Substitutions in a minibinder against a putative ML domain protein from hard ticks

The target is a putative ML domain protein from Ixodidae, or possibly one domain of it: MRHYAVTLLPLLLMSTCGAQQLLKLEECKASAKESIPGFKNITLSPCDKDPCVINKGEKYNVTFYAEATDDADYLMVSDSEQQQTDTINIQSARSISCYYIDVPCNVTKGEVFRGSVTLRILGAFAPGNLTYKLGVGHGKRTFACGVSNLIVE

The starting design is a 77-residue minibinder: MKTVTAIYSGGDLYVRAKDDRKPVTEEEIKEIYEKLKKIFDKLVEDAGSDDDVQMLLTIKIDEENAVEKALKLLDNN

Backbone model:
Amino acid sequence: MRHYAVTLLPLLLMSTCGAQQLLKLEECKASAKESIPGFKNITLSPCDKDPCVINKGEKYNVTFYAEATDDADYLMVSDSEQQQTDTINIQSARSISCYYIDVPCNVTKGEVFRGSVTLRILGAFAPGNLTYKLGVGHGKRTFACGVSNLIVE
Amino acid sequence: MKTVTAIYSGGDLYVRAKDDRKPVTEEEIKEIYEKLKKIFDKLVEDAGSDDDVQMLLTIKIDEENAVEKALKLLDNN
Repeated sequence: MRHYAVTLLPLLLMSTCGAQQLLKLEECKASAKESIPGFKNITLSPCDKDPCVINKGEKYNVTFYAEATDDADYLMVSDSEQQQTDTINIQSARSISCYYIDVPCNVTKGEVFRGSVTLRILGAFAPGNLTYKLGVGHGKRTFACGVSNLIVE
Repeated sequence: MKTVTAIYSGGDLYVRAKDDRKPVTEEEIKEIYEKLKKIFDKLVEDAGSDDDVQMLLTIKIDEENAVEKALKLLDNN
């Protein structure tokens, strides 16, 4: 019994996917009148540093928790990546419906819900700082938006 | 200044390229399109469906060798 417990502990450590990292979040700018609510948290995996270091072309899992500020029967997740120097601006953006990713389509006002998306950074981005933006919402209402810095290698 | 814009929607890829210094040639547009198609085919595979995924990529370059630079950026995967 005790020998099994010791053996299982190392196996459990070996079976875990790489470390995950809470992203440092900045507010998304809203209109002069309203701020956009933030996420409860966003994590990126695999990542064991802050800021997270991303290898181009590799897949990462972005997981988030957000609070619904209204009832919804359809959600979309959007994200974008941007790099800008004095002479070059590269921006990539996408929107994906709840039907094709791990996020609920139905939420109730006040509900804290979980979602996730796969992230792959395009080879067009250069090594260095990358601005990553994530949003989740429905129609005209954004339930959560957040901005974080990633490091591309 | 050169701008490359690509929109992927409904399984179709639309590419626009402008260069303020000189017209973008047909051969340049074809090469840009082929590189972008490889990139978006991979992104669609990651998303699992091409029907409900909308993607936008914009690259703006204000440098003298903008066409060569754009092609190099599109070759990095």

The site centers on a target strand running from Ile88 to Ile96, with nearby loops. The binder's third strand pairs with it through backbone hydrogen bonds, joining binder Gln54, Leu56, Thr58, Lys60 and the adjoining Asp62 to target Ser95, Ala93, Gln91, Asn89 and Thr87, respectively. Target Ile88, Ile90 and Leu122 offer hydrophobic surface, while target Lys59 and Arg120 form salt bridges with binder Asp46. All structures and outcomes here are computed predictions, with no measured affinities behind them.

The binder substitution p.Asp62Asn leaves the modelled interface about unchanged. This loop residue bonds to target Thr87 through its backbone both before and after, which may explain why its charge is dispensable. Binder Leu73 also gains contact with target Ile88. The starting sequence remains the working design, on which mutants are built until one improves on it.

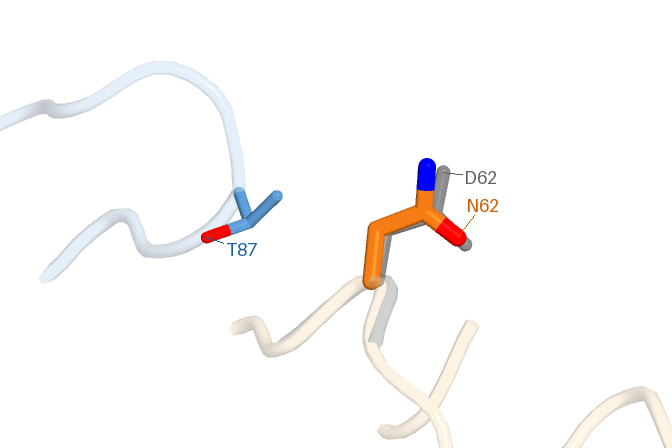
Binder p.Asp62Asn beside target Thr87, with the old side chain in gray, the new one in orange and the target in blue. The close-ups each come from a single predicted structure, whose polar contacts are dashed; a bond that most other predictions lack is treated as absent in the text.

With p.Ile59Val + p.Leu73Phe, the modelled interface deteriorates. Binder Ile59, in the third strand, and Leu73, in the third helix, both rest against target Ile90 in the working design. The mutant cannot be placed reliably, so its contacts are unknown. Shrinking one side chain and enlarging the other may spoil their shared fit, but neither can be blamed alone.

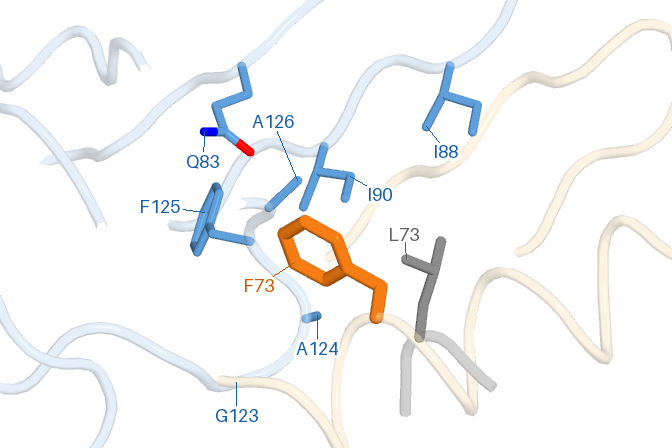
Binder p.Leu73Phe laid onto the earlier pose, near target Ile88, Ile90 and Gly123 to Ala126.

The mutant p.Ile59Thr is disfavored by the calculation, and its position on the target is uncertain. Threonine keeps the branched shape that suits a strand, but it is smaller and more polar than isoleucine, probably making it a poorer partner for target Ile90.

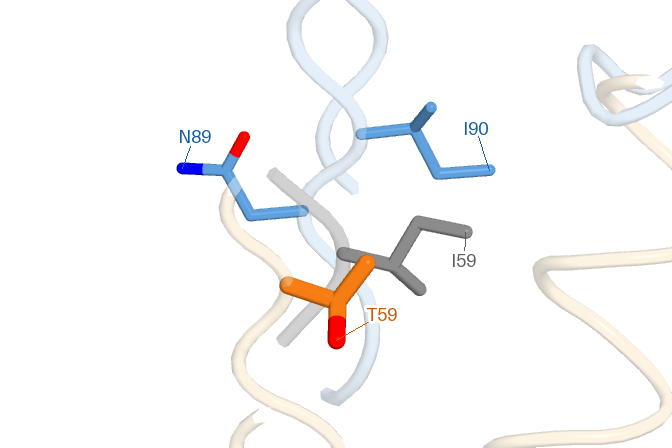
Binder p.Ile59Thr laid onto the earlier pose, with target Asn89 and Ile90.

For p.Lys42Gln + p.Leu43Tyr, the modelled interaction stays about level, and the pair is not retained. In the binder's first helix, Lys42 originally lies against target Arg120, and Leu43 against target Arg120 and Leu122. The new glutamine only grazes target Arg120, while the tyrosine meets target Arg94 instead and hydrogen bonds to it. Gains and losses may cancel.

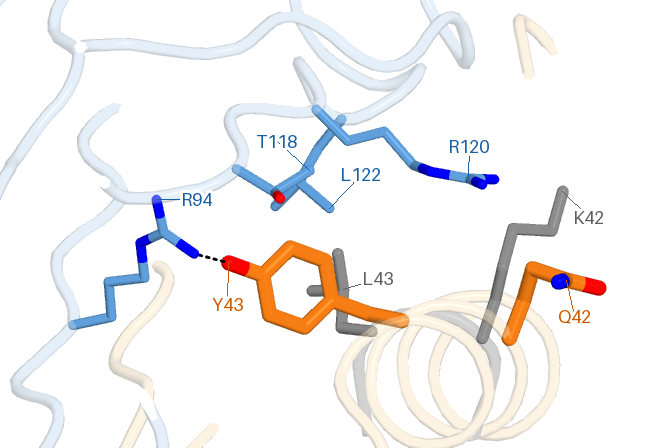
Binder p.Lys42Gln + p.Leu43Tyr with target Arg94, Thr118, Arg120 and Leu122.

After p.Leu57Ala, the modelled interaction gets weaker. Binder Leu57 reaches from the third strand to target Ser92 and Leu122, whereas the mutant has no dependable placement. Alanine's methyl group is probably too short to fill that space, and alanine also has less tendency to form a strand.

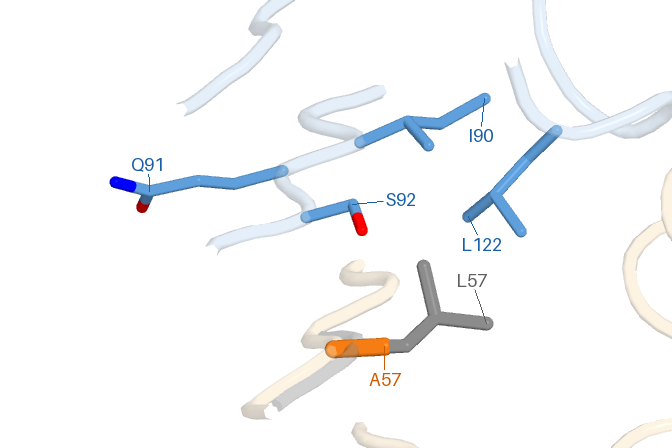
Binder p.Leu57Ala with target Ile90, Gln91, Ser92 and Leu122.

The substitution p.Lys69Phe is strongly disfavored by the calculation. Binder Lys69, in the third helix, leans on target Ile88, and with phenylalanine no trustworthy complex emerges. Lysine can lay its flexible hydrocarbon stem against a nonpolar neighbor while keeping its charge in water, an arrangement that a rigid ring may be unable to copy.

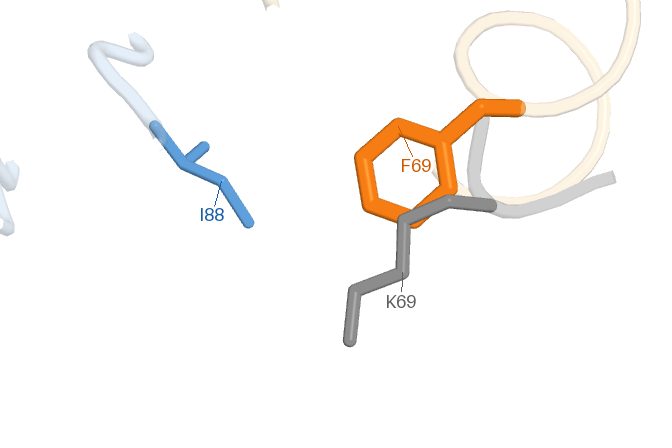
Binder p.Lys69Phe beside target Ile88.

With p.Leu43Pro, the modelled interface deteriorates sharply. The leucine contacts target Arg120 and Leu122, but the mutant's binding geometry is unresolved. Proline lacks the backbone amide hydrogen used in helical bonding, so it may distort the binder's first helix as well as removing contact surface.

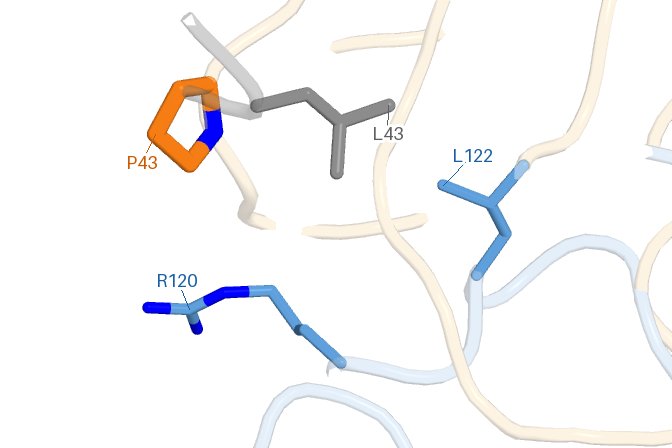
Binder p.Leu43Pro laid onto the earlier pose, with target Arg120 and Leu122.

When p.Leu43Tyr is made alone, the modelled interface improves, and this mutant becomes the working design. Binder Tyr43 preserves leucine's contacts with target Arg120 and Leu122 and adds a hydrogen bond to target Arg94. A ring tipped with a hydroxyl appears to suit this mixed polar and nonpolar patch. Comparison with the earlier double mutant suggests that p.Lys42Gln offsets the benefit there.

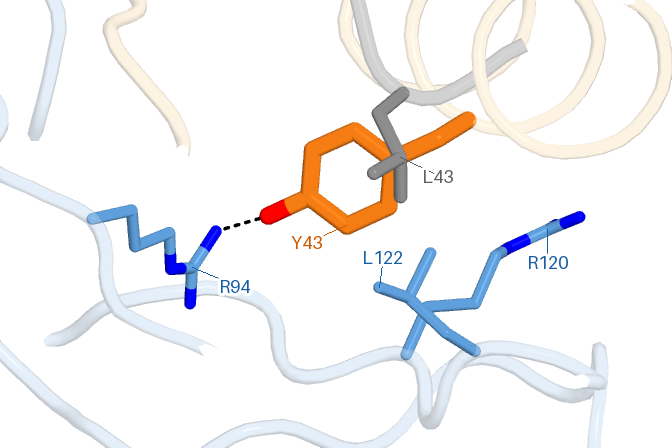
Binder p.Leu43Tyr with target Arg94, Arg120 and Leu122.

The pair p.Ile61Val + p.Glu63Val makes the modelled interaction weaker. In the working design, binder Ile61 in the third strand sits against target Ile88, and binder Glu63 in the following loop hydrogen bonds to target Thr87 and touches both of these target residues. The mutant docks differently, with its Val61 only brushing target Thr87 and its Val63 making no lasting contact. Lost packing, the lost hydrogen bond or both may be responsible.

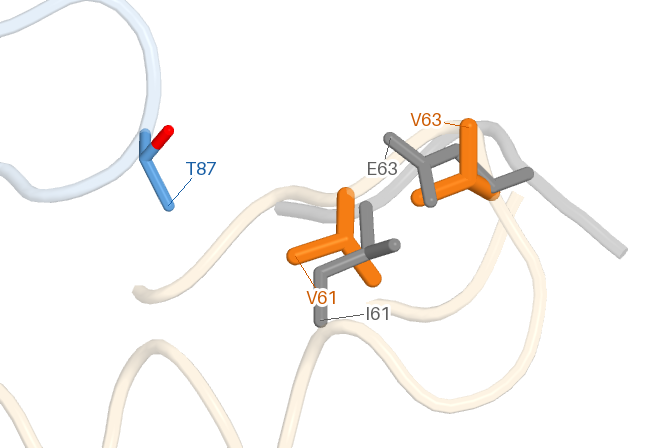
Binder p.Ile61Val + p.Glu63Val near target Thr87, with the old binder laid onto the new pose.

The mutant p.Leu57Thr + p.Asn76Ser is disfavored by the calculation. Binder Thr57 stays against target Ser92 and even gains a hydrogen bond to it. However, the backbone hydrogen bond between binder loop residue Asn76 and target Lys56 gives way to glancing contacts, and binder Ile39 loses touch with target Leu122. The new bond apparently does not repay these losses, although the two substitutions cannot be judged separately.

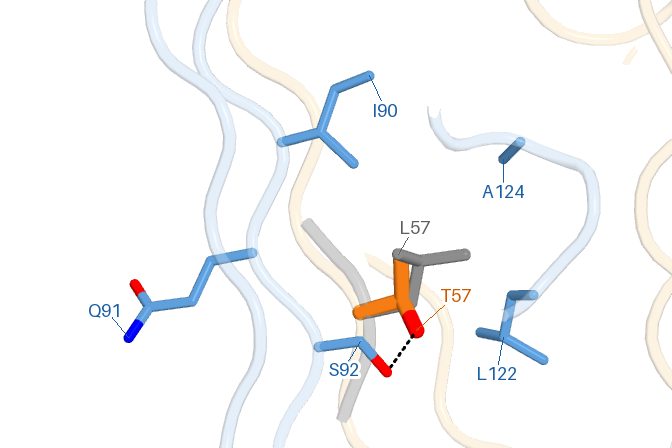
Binder p.Leu57Thr with target Ile90, Gln91, Ser92, Leu122 and Ala124.

With p.Ile39Phe + p.Asp62Tyr, the modelled interface deteriorates. Beforehand, binder Ile39 in the first helix meets target Leu122, and binder Asp62 pairs its backbone with target Thr87. Afterward, the binder cannot be located with confidence. Either aromatic ring could crowd its surroundings, since tolerance of asparagine at binder position 62 says little about the much larger tyrosine.

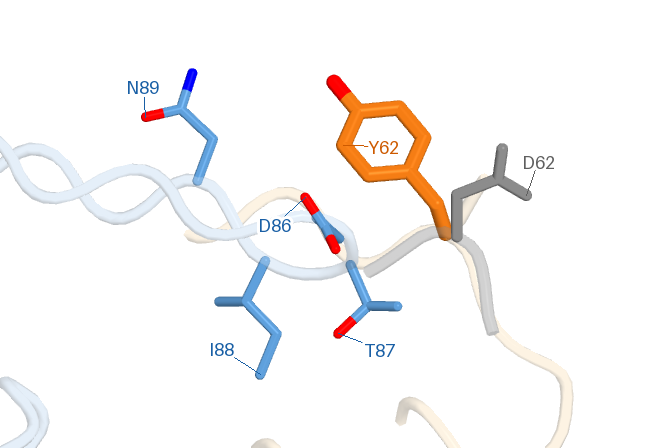
Binder p.Asp62Tyr with target Asp86, Thr87, Ile88 and Asn89.

For p.Ile59His + p.Lys60Met, the modelled interaction gets much weaker. These third-strand neighbors normally supply packing against target Ile90 and backbone pairing with target Asn89, respectively, and the mutant yields no reliable arrangement. A polar histidine facing the target's isoleucine would fit the earlier result with threonine, but the methionine may contribute too.

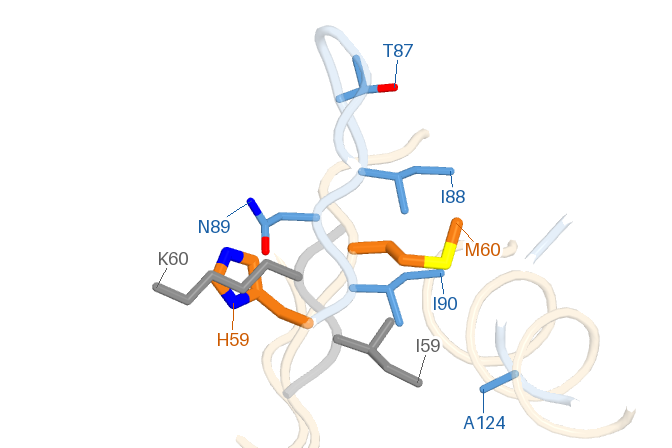
Binder p.Ile59His + p.Lys60Met laid onto the earlier pose, with target Thr87 to Ile90 and Ala124.

The mutant p.Lys69Trp is heavily disfavored by the calculation. Tryptophan replaces the lysine lying against target Ile88, and the complex becomes too uncertain to assign contacts. Together with the phenylalanine result, this suggests that the position tolerates aromatic bulk poorly or depends on lysine's charge.

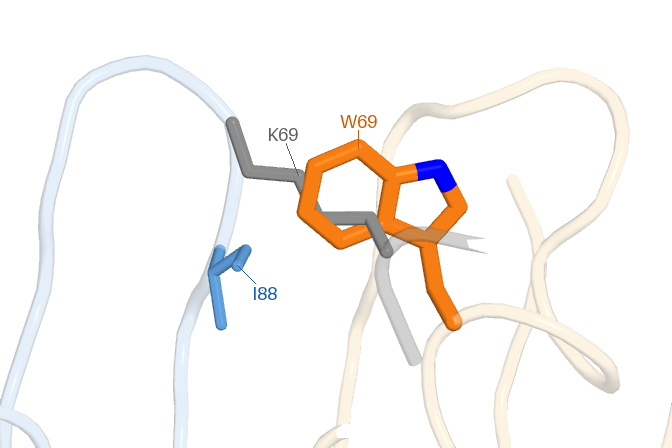
Binder p.Lys69Trp beside target Ile88.

With p.Gly48Asp, the modelled interaction gets stronger, and the substitution joins Tyr43 in the working design. Binder Gly48, in the second helix, has no consistent target partner, whereas aspartate forms a salt bridge with target Lys59. An extra negative charge plausibly suits this basic part of the site, and replacing a flexible glycine may also steady the helix.

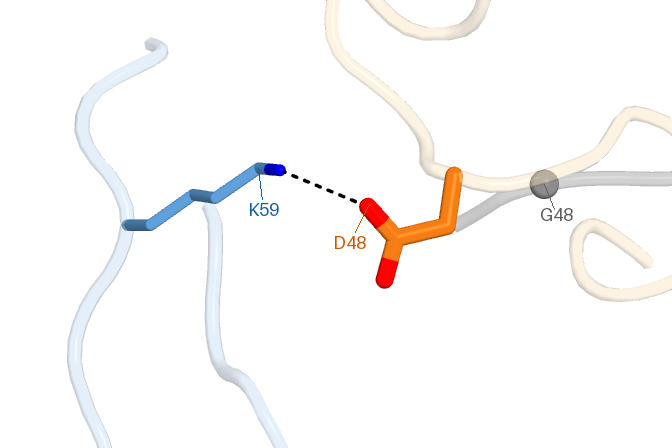
Binder p.Gly48Asp beside target Lys59.

The substitution p.Met55Ile is neither favored nor disfavored by the calculation and is not carried forward. Either side chain at this third-strand position only skims target Ser92, Ala93 and Arg94, with isoleucine also grazing target Leu122. Elsewhere, binder Val53 gains contact with target Ile96 while binder Asp48 loses its salt bridge, which may amount to an even trade.

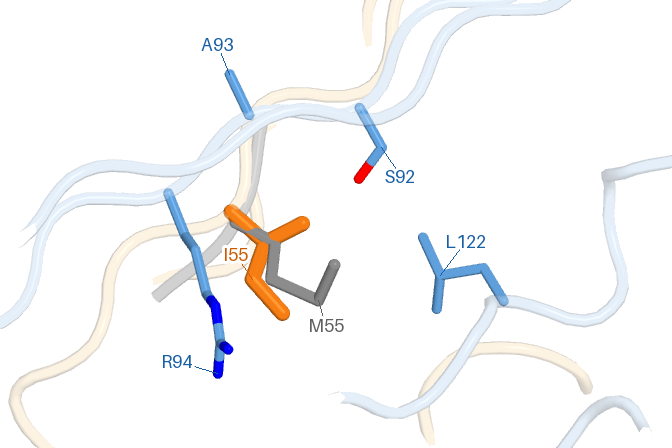
Binder p.Met55Ile with target Ser92, Ala93, Arg94 and Leu122.

After p.Gln54Met + p.Thr58Ile, the modelled interface improves, and both substitutions enter the working design. By this stage binder Gln54 only lightly touches target Ala93 and Arg94, and methionine extends that light contact to target Ser95. Binder Ile58 keeps threonine's backbone pairing with target Gln91, and binder Val53 settles against target Ile96. The more hydrophobic third strand may seat better, but neither substitution can be credited individually.

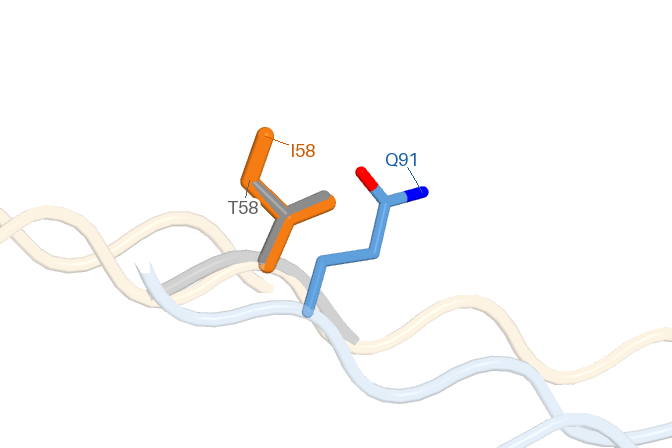
Binder p.Thr58Ile beside target Gln91.

The mutant p.Lys2Leu + p.Asn65Asp is favored by the calculation and becomes the working design. Binder position 2 lies in the first strand and position 65 in a loop, and neither maintains contact with the target before or after. The contacts do not explain this gain.

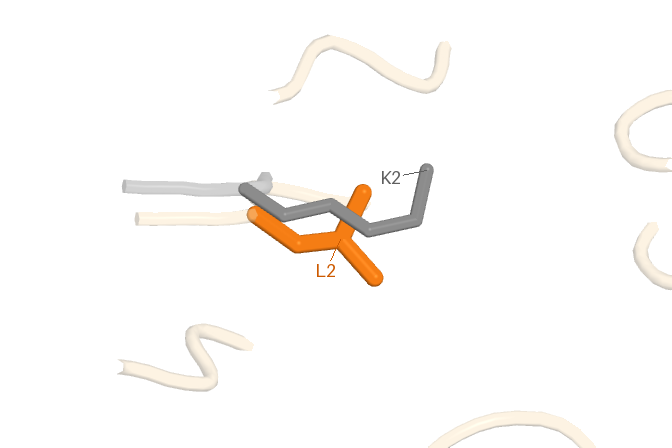
Binder p.Lys2Leu, with no target residue close enough to be drawn.

The best design overall carries p.Lys2Leu + p.Leu43Tyr + p.Gly48Asp + p.Gln54Met + p.Thr58Ile + p.Asn65Asp. The calculation strongly favors it over the starting design and predicts its interface with confidence. Its sequence is: MLTVTAIYSGGDLYVRAKDDRKPVTEEEIKEIYEKLKKIFDKYVEDADSDDDVMMLLIIKIDEEDAVEKALKLLDNN

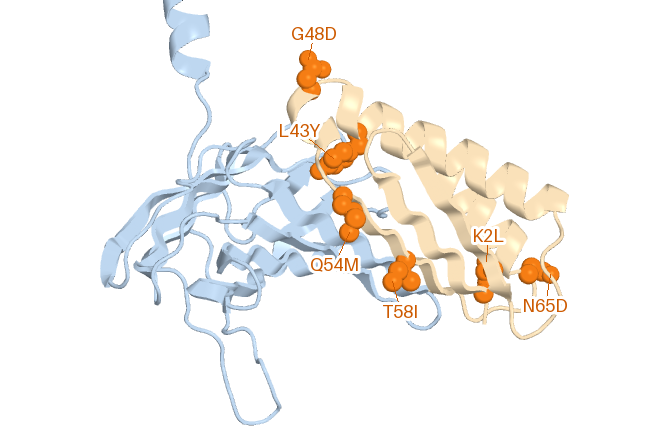
The whole final complex, with the target in pale blue, the binder in pale orange and side chains that differ from the start as orange spheres.

The predictions favor a binder that pairs with the target's strand, using the backbones of binder positions 56, 58, 60 and 62 against target Ala93, Gln91, Asn89 and Thr87. Around that pairing they favor sizable aliphatic side chains: binder Ile59 and Leu73 at target Ile90, binder Ile61 at target Ile88, and binder Ile39 and Leu57 along the target loop from Leu122 to Ala124. The flexible binder Lys69 also covers target Ile88, while binder Asp52, Glu63 and Asn76 hydrogen bond to target Tyr100, Thr87 and Lys56, respectively.

Near target Lys59 and Arg120, the predictions favor tyrosine at binder position 43, with Lys42 retained and acidic residues at 46 and 48. The exact bonds are less certain than these preferences. In the final model, binder Tyr43 engages target Arg120 and Leu122, but neither its hydrogen bond to target Arg94 nor the salt bridge from binder Asp48 is among the main contacts.

The changes to avoid in the binder, according to the predictions, are proline at 43, aromatic rings at 69, alanine at 57 and threonine at 59. Other small or polar replacements at 57 and 59, valines at 61 and 63, and rings at 39, 62 and 73 also warrant caution, although the evidence against them comes only from double mutants.